# Fitting a minibinder to a germin-like protein

The target, a germin-like protein from flowering plants: MDVNTEDFFFSGLNKPGNTSNRLGSNVTAVDVNKIAGLNTLGISLARIDFAPYGLNPPHMHPQATEVLTVIEGTLLVGFVTSNPQNRLIFKVLNAGDVFVFPEGLIHFQFNRGHKNAVAIADLE

The starting binder, 81 residues long: NLPPEAVKRIKKAEKEIDNLNYSPQQKQKMKQSLLAIAFILKNELGAEDIEVKVDPEGNIYIIGTRGDKVRRIKLSPESLQ

The two are predicted to dock like this:
């Protein structure tokens, strides 16, 4: 079974997603459906676009830790710790800042600013 | 600094979540999401009041208001599994 360069390649993640929706955010996922060579490697990534006041609402990844890097703008990010503590851990990130969302925890990102924001999220 | 009425509504919503037909783990995640959303509405959007609505299908909507400004956020069960 031959492998090809194209099995490990994807272009176009520099293009903004459409944030004209009720949330003001968009997730452009790059997973095995975009890069066949990710099959069985247990990783993926996404570009996340945020209009002003855009929200990626609380959600979780049952079997993945997420590492988020802010590429453009400013984002308020956070997660809620496990029961019984249920504490909100949060931080305001600027471009170049990195934050980790532990596996299985409810987390979110919110653009508190008046300018667009962009993040790249890696899941493993 | 939520008004006492908003705190009361949040506590009522948590009890309503307990009555939904979801697993204990899903209900826990729903309550954690409610906490995060309430924080965003209050702390970042300046909501003076927060309402929580549950439709017949079990979808949860958190509504923050400040004067005539309204922000509505749906809590999707799919994203909590």
């Amino acid at each position: 079974m031959d492998v090809n360069t194209e099995d490990f390649f994807f272009s176009g993640l520099n293009k903004p997603g459409n944030t004209s929706n009720r949330l003001g955010s968009n997730v452009t996922a790059v997973d095995v459906n975009k890069i066949a060579g990710l099959n069985t490697l247990g990783i993926s990534l996404a570009r996340i676009d945020f209009a002003p006041y855009g929200l990626n609402p609380p959600h979780m990844h049952p079997q993945a830790t997420e590492v988020l890097t802010v590429i453009e703008g400013t984002l308020l990010v956070g997660f809620v710790t496990s029961n019984p503590q249920n504490r909100l851990i949060f931080k305001v990130l600027n471009a170049g800042d990195v934050f980790v969302f532990p596996e299985g925890l409810i987390h979110f990102q919110f653009n508190r600013g008046h300018k667009n924001a962009v993040a790249i999220a890696d899941l493993e | 600094n939520l008004p006492p009425e908003a705190v009361k509504r949040i506590k009522k919503a948590e009890k309503e979540i307990d009555n939904l037909n979801y697993s204990p783990q899903q209900k826990q995640k729903m309550k954690q999401s409610l906490l995060a959303i309430a924080f965003i509405l209050k702390n970042e959007l300046g909501a003076e009041d927060i309402e929580v609505k549950v439709d017949p299908e079990g979808n949860i909507y958190i509504i923050g208001t400040r004067g005539d400004k309204v922000r509505r956020i749906k809590l999707s069960p799919e994203s909590l599994q």

## The site

The target presents strand residues, including L55, L76, L88, F90, F108 and F110, bordered by loops carrying P57–M60, N83, N86, I106 and R112. The binder faces them with helix 2 (positions 26–45 here), strand 3 (71–75) and a tail loop (79–81).

All structures and binding outcomes here come from computed interfaces, not experiments. Every swap is in the binder, and each variant is compared with the reference, the best design so far.

## Helix 2 and its flanking contacts

Problem: What do I40→W in the helix and R71→M and I73→V in the strand do?

Solution: Predicted affinity falls sharply, and no reliable pose emerges. Originally, I40 packs against target F108 and F110, R71 hydrogen-bonds to the target backbone, and I73 meets target L55. Tryptophan may crowd the site, and methionine cannot replace arginine's bonds.

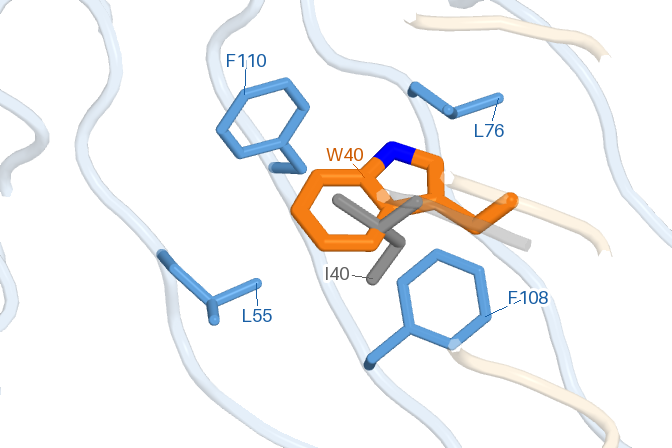
I40→W near target F108 and F110, with the old side chain gray, the new orange and target residues blue. In every panel, a dashed line is a polar contact in that particular model; the description keeps to bonds found in a majority of the models.

Problem: How does S33→N fare with L80→N and Q81→E in the tail?

Solution: It scores far below the reference, with its placement uncertain. S33 rests on target P58, while L80 and Q81 only graze the target. Asparagine may suit these largely nonpolar surroundings poorly, but no swap is isolated.

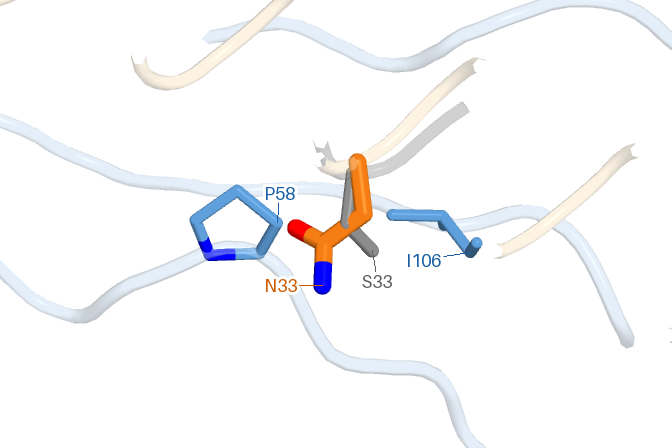
S33→N beside target P58 and I106.

Problem: What about E44→Y, L45→I and L80→F?

Solution: Predicted affinity holds about level, and the reference stays. Y44 trades the salt bridge with target R112 for packing, I45 keeps target F110, and F80 reaches target I106. Gains may offset losses.

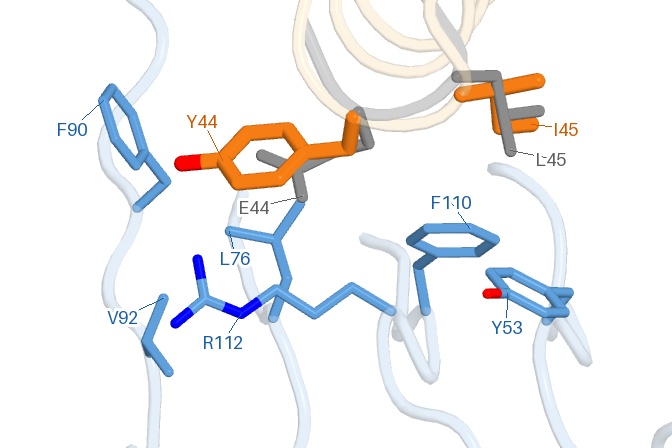
E44→Y and L45→I near target L76, F110 and R112.

Problem: What follows from Q28→S, Q32→M and F39→W along the helix?

Solution: The modelled interface deteriorates. S28 no longer reaches target N83, and M32 keeps target V80 but loses hydrogen bonds to target T81 and N86. W39 retains its predecessor's partners, so the lost glutamine contacts are plausible causes.

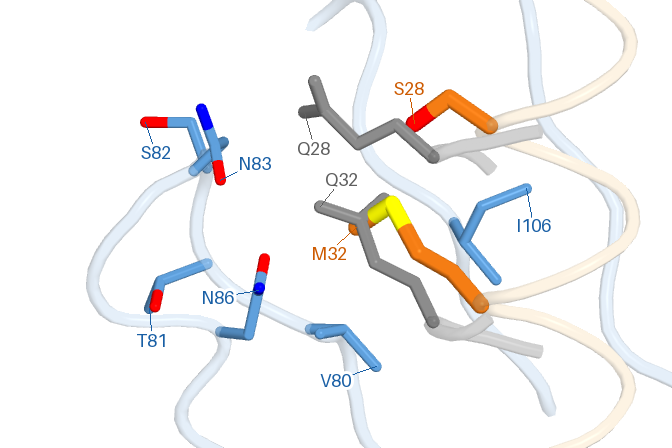
Q32→M and Q28→S near target V80, T81, N83 and N86.

Problem: What does R71→Q do alone?

Solution: It is expected to hurt. Arginine bonds to the backbone of target L23 and Y53, whereas glutamine makes no lasting contact. Polarity alone seems insufficient without arginine's reach and hydrogen-bond donors.

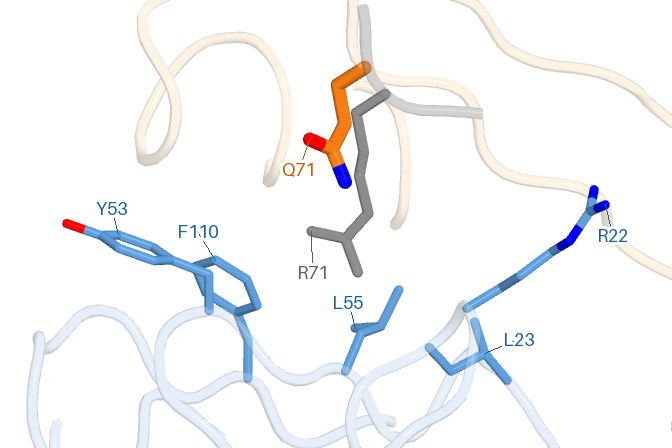
R71→Q near target L23 and Y53.

Problem: How do Q32→T, F39→I and R71→W fare?

Solution: The variant is far less likely to bind, by the model, and finds no dependable pose. It replaces Q32's and R71's hydrogen-bonding groups and the F39 ring lying on target L88 and F90, possibly weakening separate anchors at once.

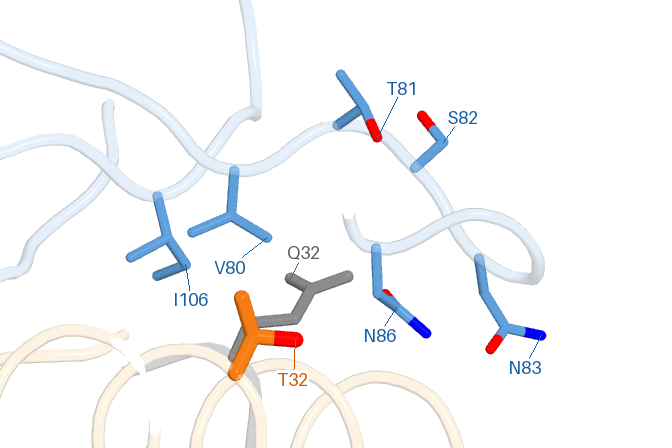
Q32→T, laid onto the reference pose, near target V80, T81 and N86.

## Across the target's strands

Problem: What happens with A36→T, F39→L and I73→V?

Solution: Predicted affinity drops steeply, leaving the pose unresolved. Threonine adds a hydroxyl where A36 meets target F108, and the other swaps shrink hydrophobic side chains. Any of these could contribute.

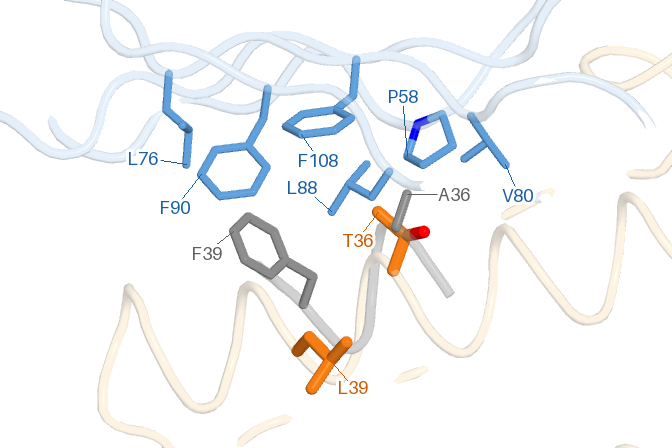
A36→T and F39→L near target L88, F90 and F108.

Problem: What of S33→H, E44→D and I73→L?

Solution: The modelled interface deteriorates badly. H33 adds target I106 and L73 keeps target L55, but the shorter D44 loses target L76 and the R112 salt bridge. L45 also leaves target F110, and R71 loses its bond to target L23. Retaining the charge seems insufficient in this combination.

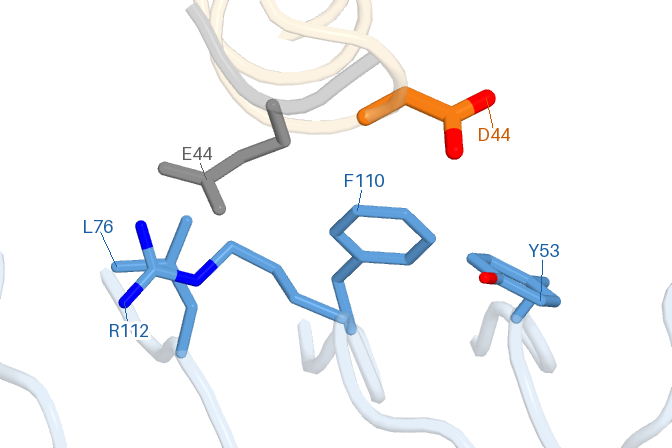
E44→D near target L76, F110 and R112.

Problem: How does the binder respond to I40→V, L45→Y and S79→G?

Solution: It scores far lower. V40 keeps target F108 and F110, but Y45 only brushes the latter. G79 loses the backbone hydrogen bond to target M60, perhaps through added flexibility, and R71 again releases target L23.

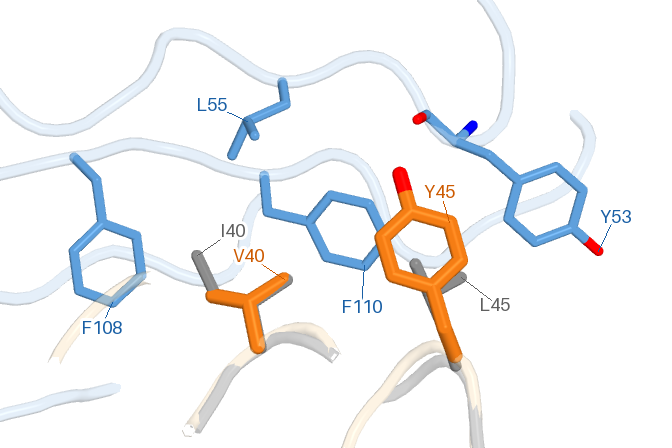
I40→V and L45→Y near target F108 and F110.

Problem: What does A36→V do alone?

Solution: Predicted affinity rises, making this the new reference. Valine keeps target F108 and adds P58, although binder Q32 slips off target I106. The extra nonpolar bulk probably fills spare room.

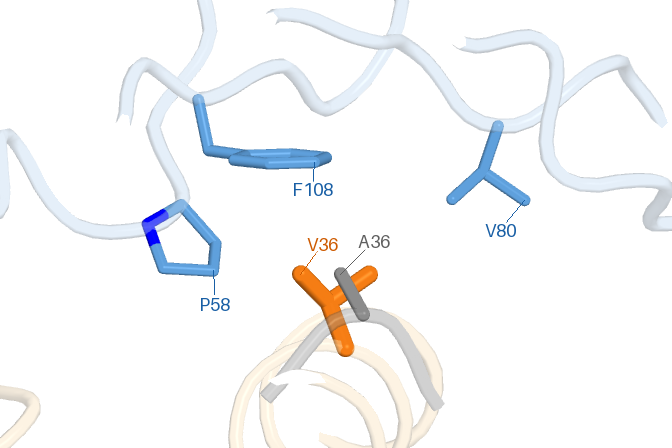
A36→V near target P58 and F108.

Problem: With V36 in place, what do F39→R, E44→Q and L75→A bring?

Solution: They are expected to hurt. R39 loses target F90, Q44 loses the salt bridge to target R112, and A75 gives up a glancing contact with target P57 and P58. A charge probably suits the hydrophobic patch at 39 poorly.

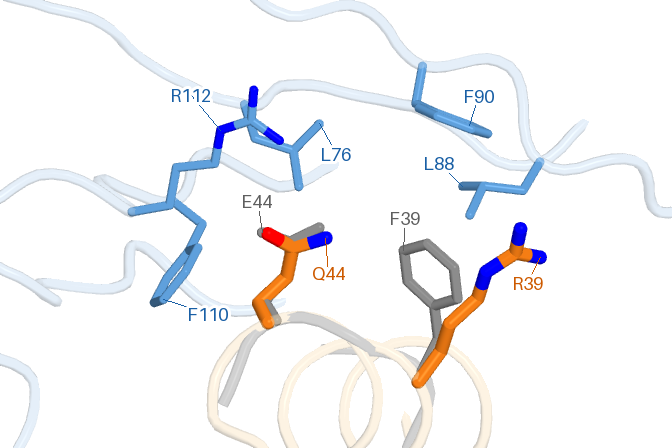
E44→Q and F39→R near target L88, F90 and R112.

## The tail loop and neighbouring contacts

Problem: What does S79→Y do alone?

Solution: Predicted affinity is essentially unchanged, so the swap is not kept. In this reference, serine only skims target P58–M60. Tyrosine packs against target H59, apparently too little to matter.

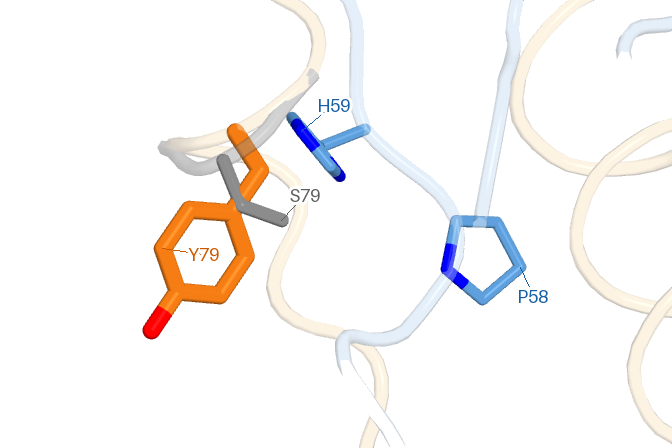
S79→Y beside target P58 and H59.

Problem: How do F39→A, R71→Y and L80→I fare?

Solution: This variant is much less likely to bind, by the model. A39 and Y71 both lose steady contact, while I80 remains peripheral. Losing the hydrophobic patch and the backbone bonds probably explains the drop.

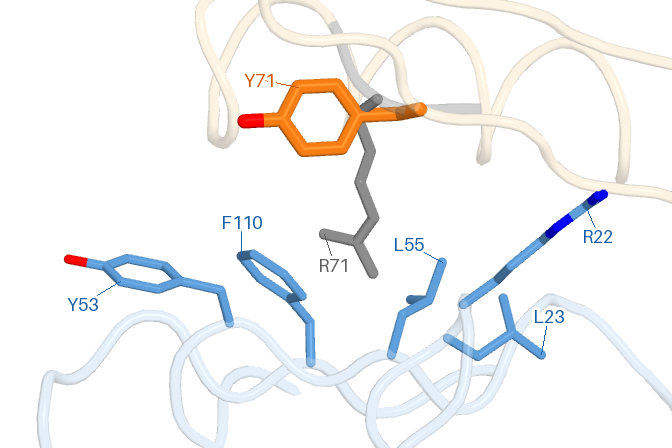
R71→Y near target L23 and Y53.

Problem: What about Q26→I together with S79→Y and L80→F?

Solution: The modelled interface improves, and all three swaps enter the reference. Y79 packs against target P57 and H59 and bonds backbone to backbone with M60, while F80 meets target I106. The rings may seat the tail together, though position 26, without steady contact before or after, could contribute indirectly.

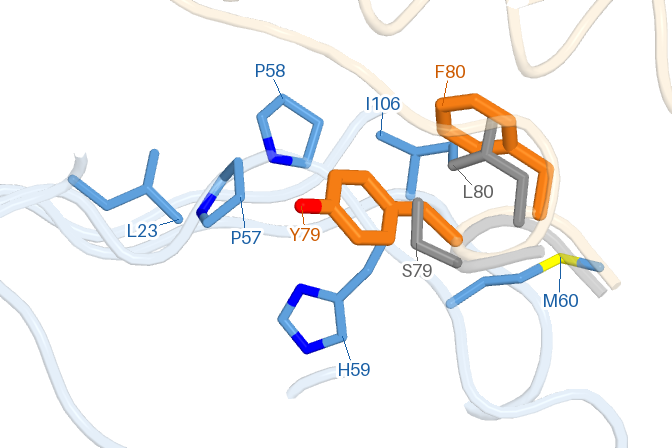
S79→Y and L80→F near target P57, H59, M60 and I106.

## The middle of helix 2

Problem: What comes of K29→H, S33→G and L35→Q?

Solution: The variant scores above the reference and replaces it. H29 keeps target M60 and I106 but loses the bond to G104, G33 barely reaches target P58, and position 35 remains without steady contact. These changes hardly explain the gain. Binder Q32 now packs on target I106 and L75 on target P58, so glycine may allow a closer approach.

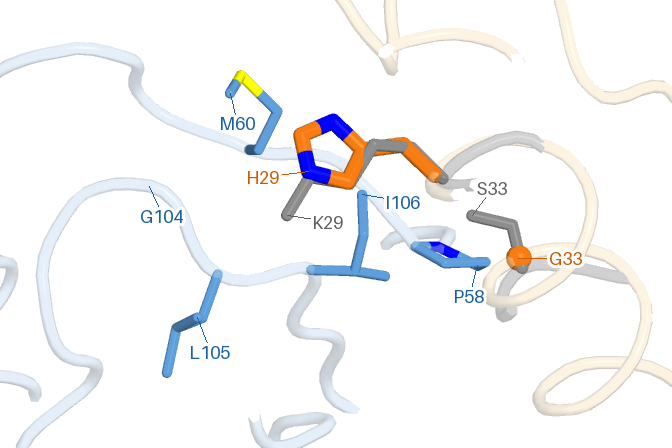
K29→H and S33→G near target P58, M60, G104 and I106.

Problem: What does F39→M do alone?

Solution: It scores about the same and is not adopted. Methionine only grazes target L88 and F108, where phenylalanine packs against L88 and F90. Binder L75 also leaves target P58, and R72 nears the like-charged target R22. The contacts do not explain why this costs so little.

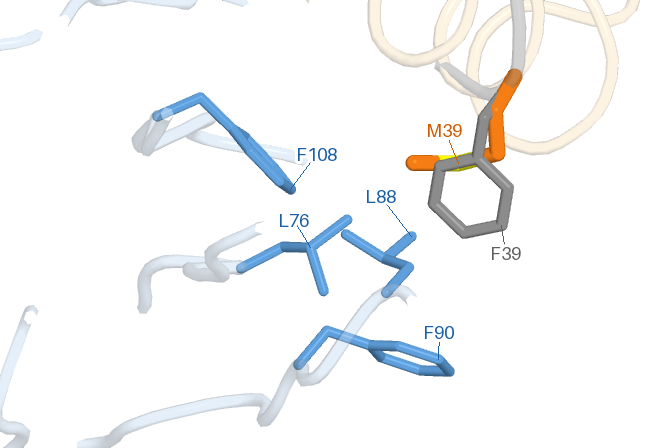
F39→M near target L88, F90 and F108.

## The whole interface

The best design carries Q26→I, K29→H, S33→G, L35→Q, A36→V, S79→Y and L80→F. It scores far above the start, with a confidently modelled interface.

Its sequence: NLPPEAVKRIKKAEKEIDNLNYSPQIKQHMKQGLQVIAFILKNELGAEDIEVKVDPEGNIYIIGTRGDKVRRIKLSPEYFQ

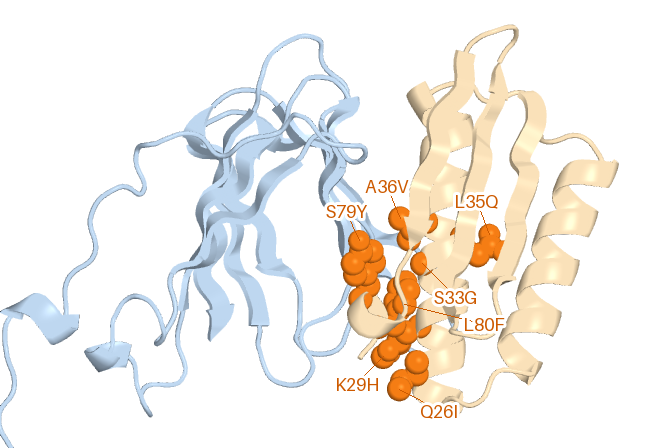
The final complex, target pale blue and binder pale orange, with changed side chains as orange spheres.

The predictions favor a hydrophobic helix face, with binder V36, I37, F39, I40 and L45 covering target P58, L88, F90, F108 and F110, and strand residues I73 and L75 alongside. Valine beats alanine at 36, and methionine is tolerated at 39.

Around this face, they favor long polar side chains: binder R71 for the backbone of target L23 and Y53, Q28 and Q32 for target N83 and N86, and E44 for target R112, although tyrosine at 44 is tolerated in one combination. Binder Y79 with F80, and H29 with G33, are supported only as parts of their successful variants.

The clearest thing to avoid is replacing R71. Larger residues at 33, a charged or tiny one at 39, and a shorter acid at 44 also accompany lower predicted affinity, though always alongside other swaps.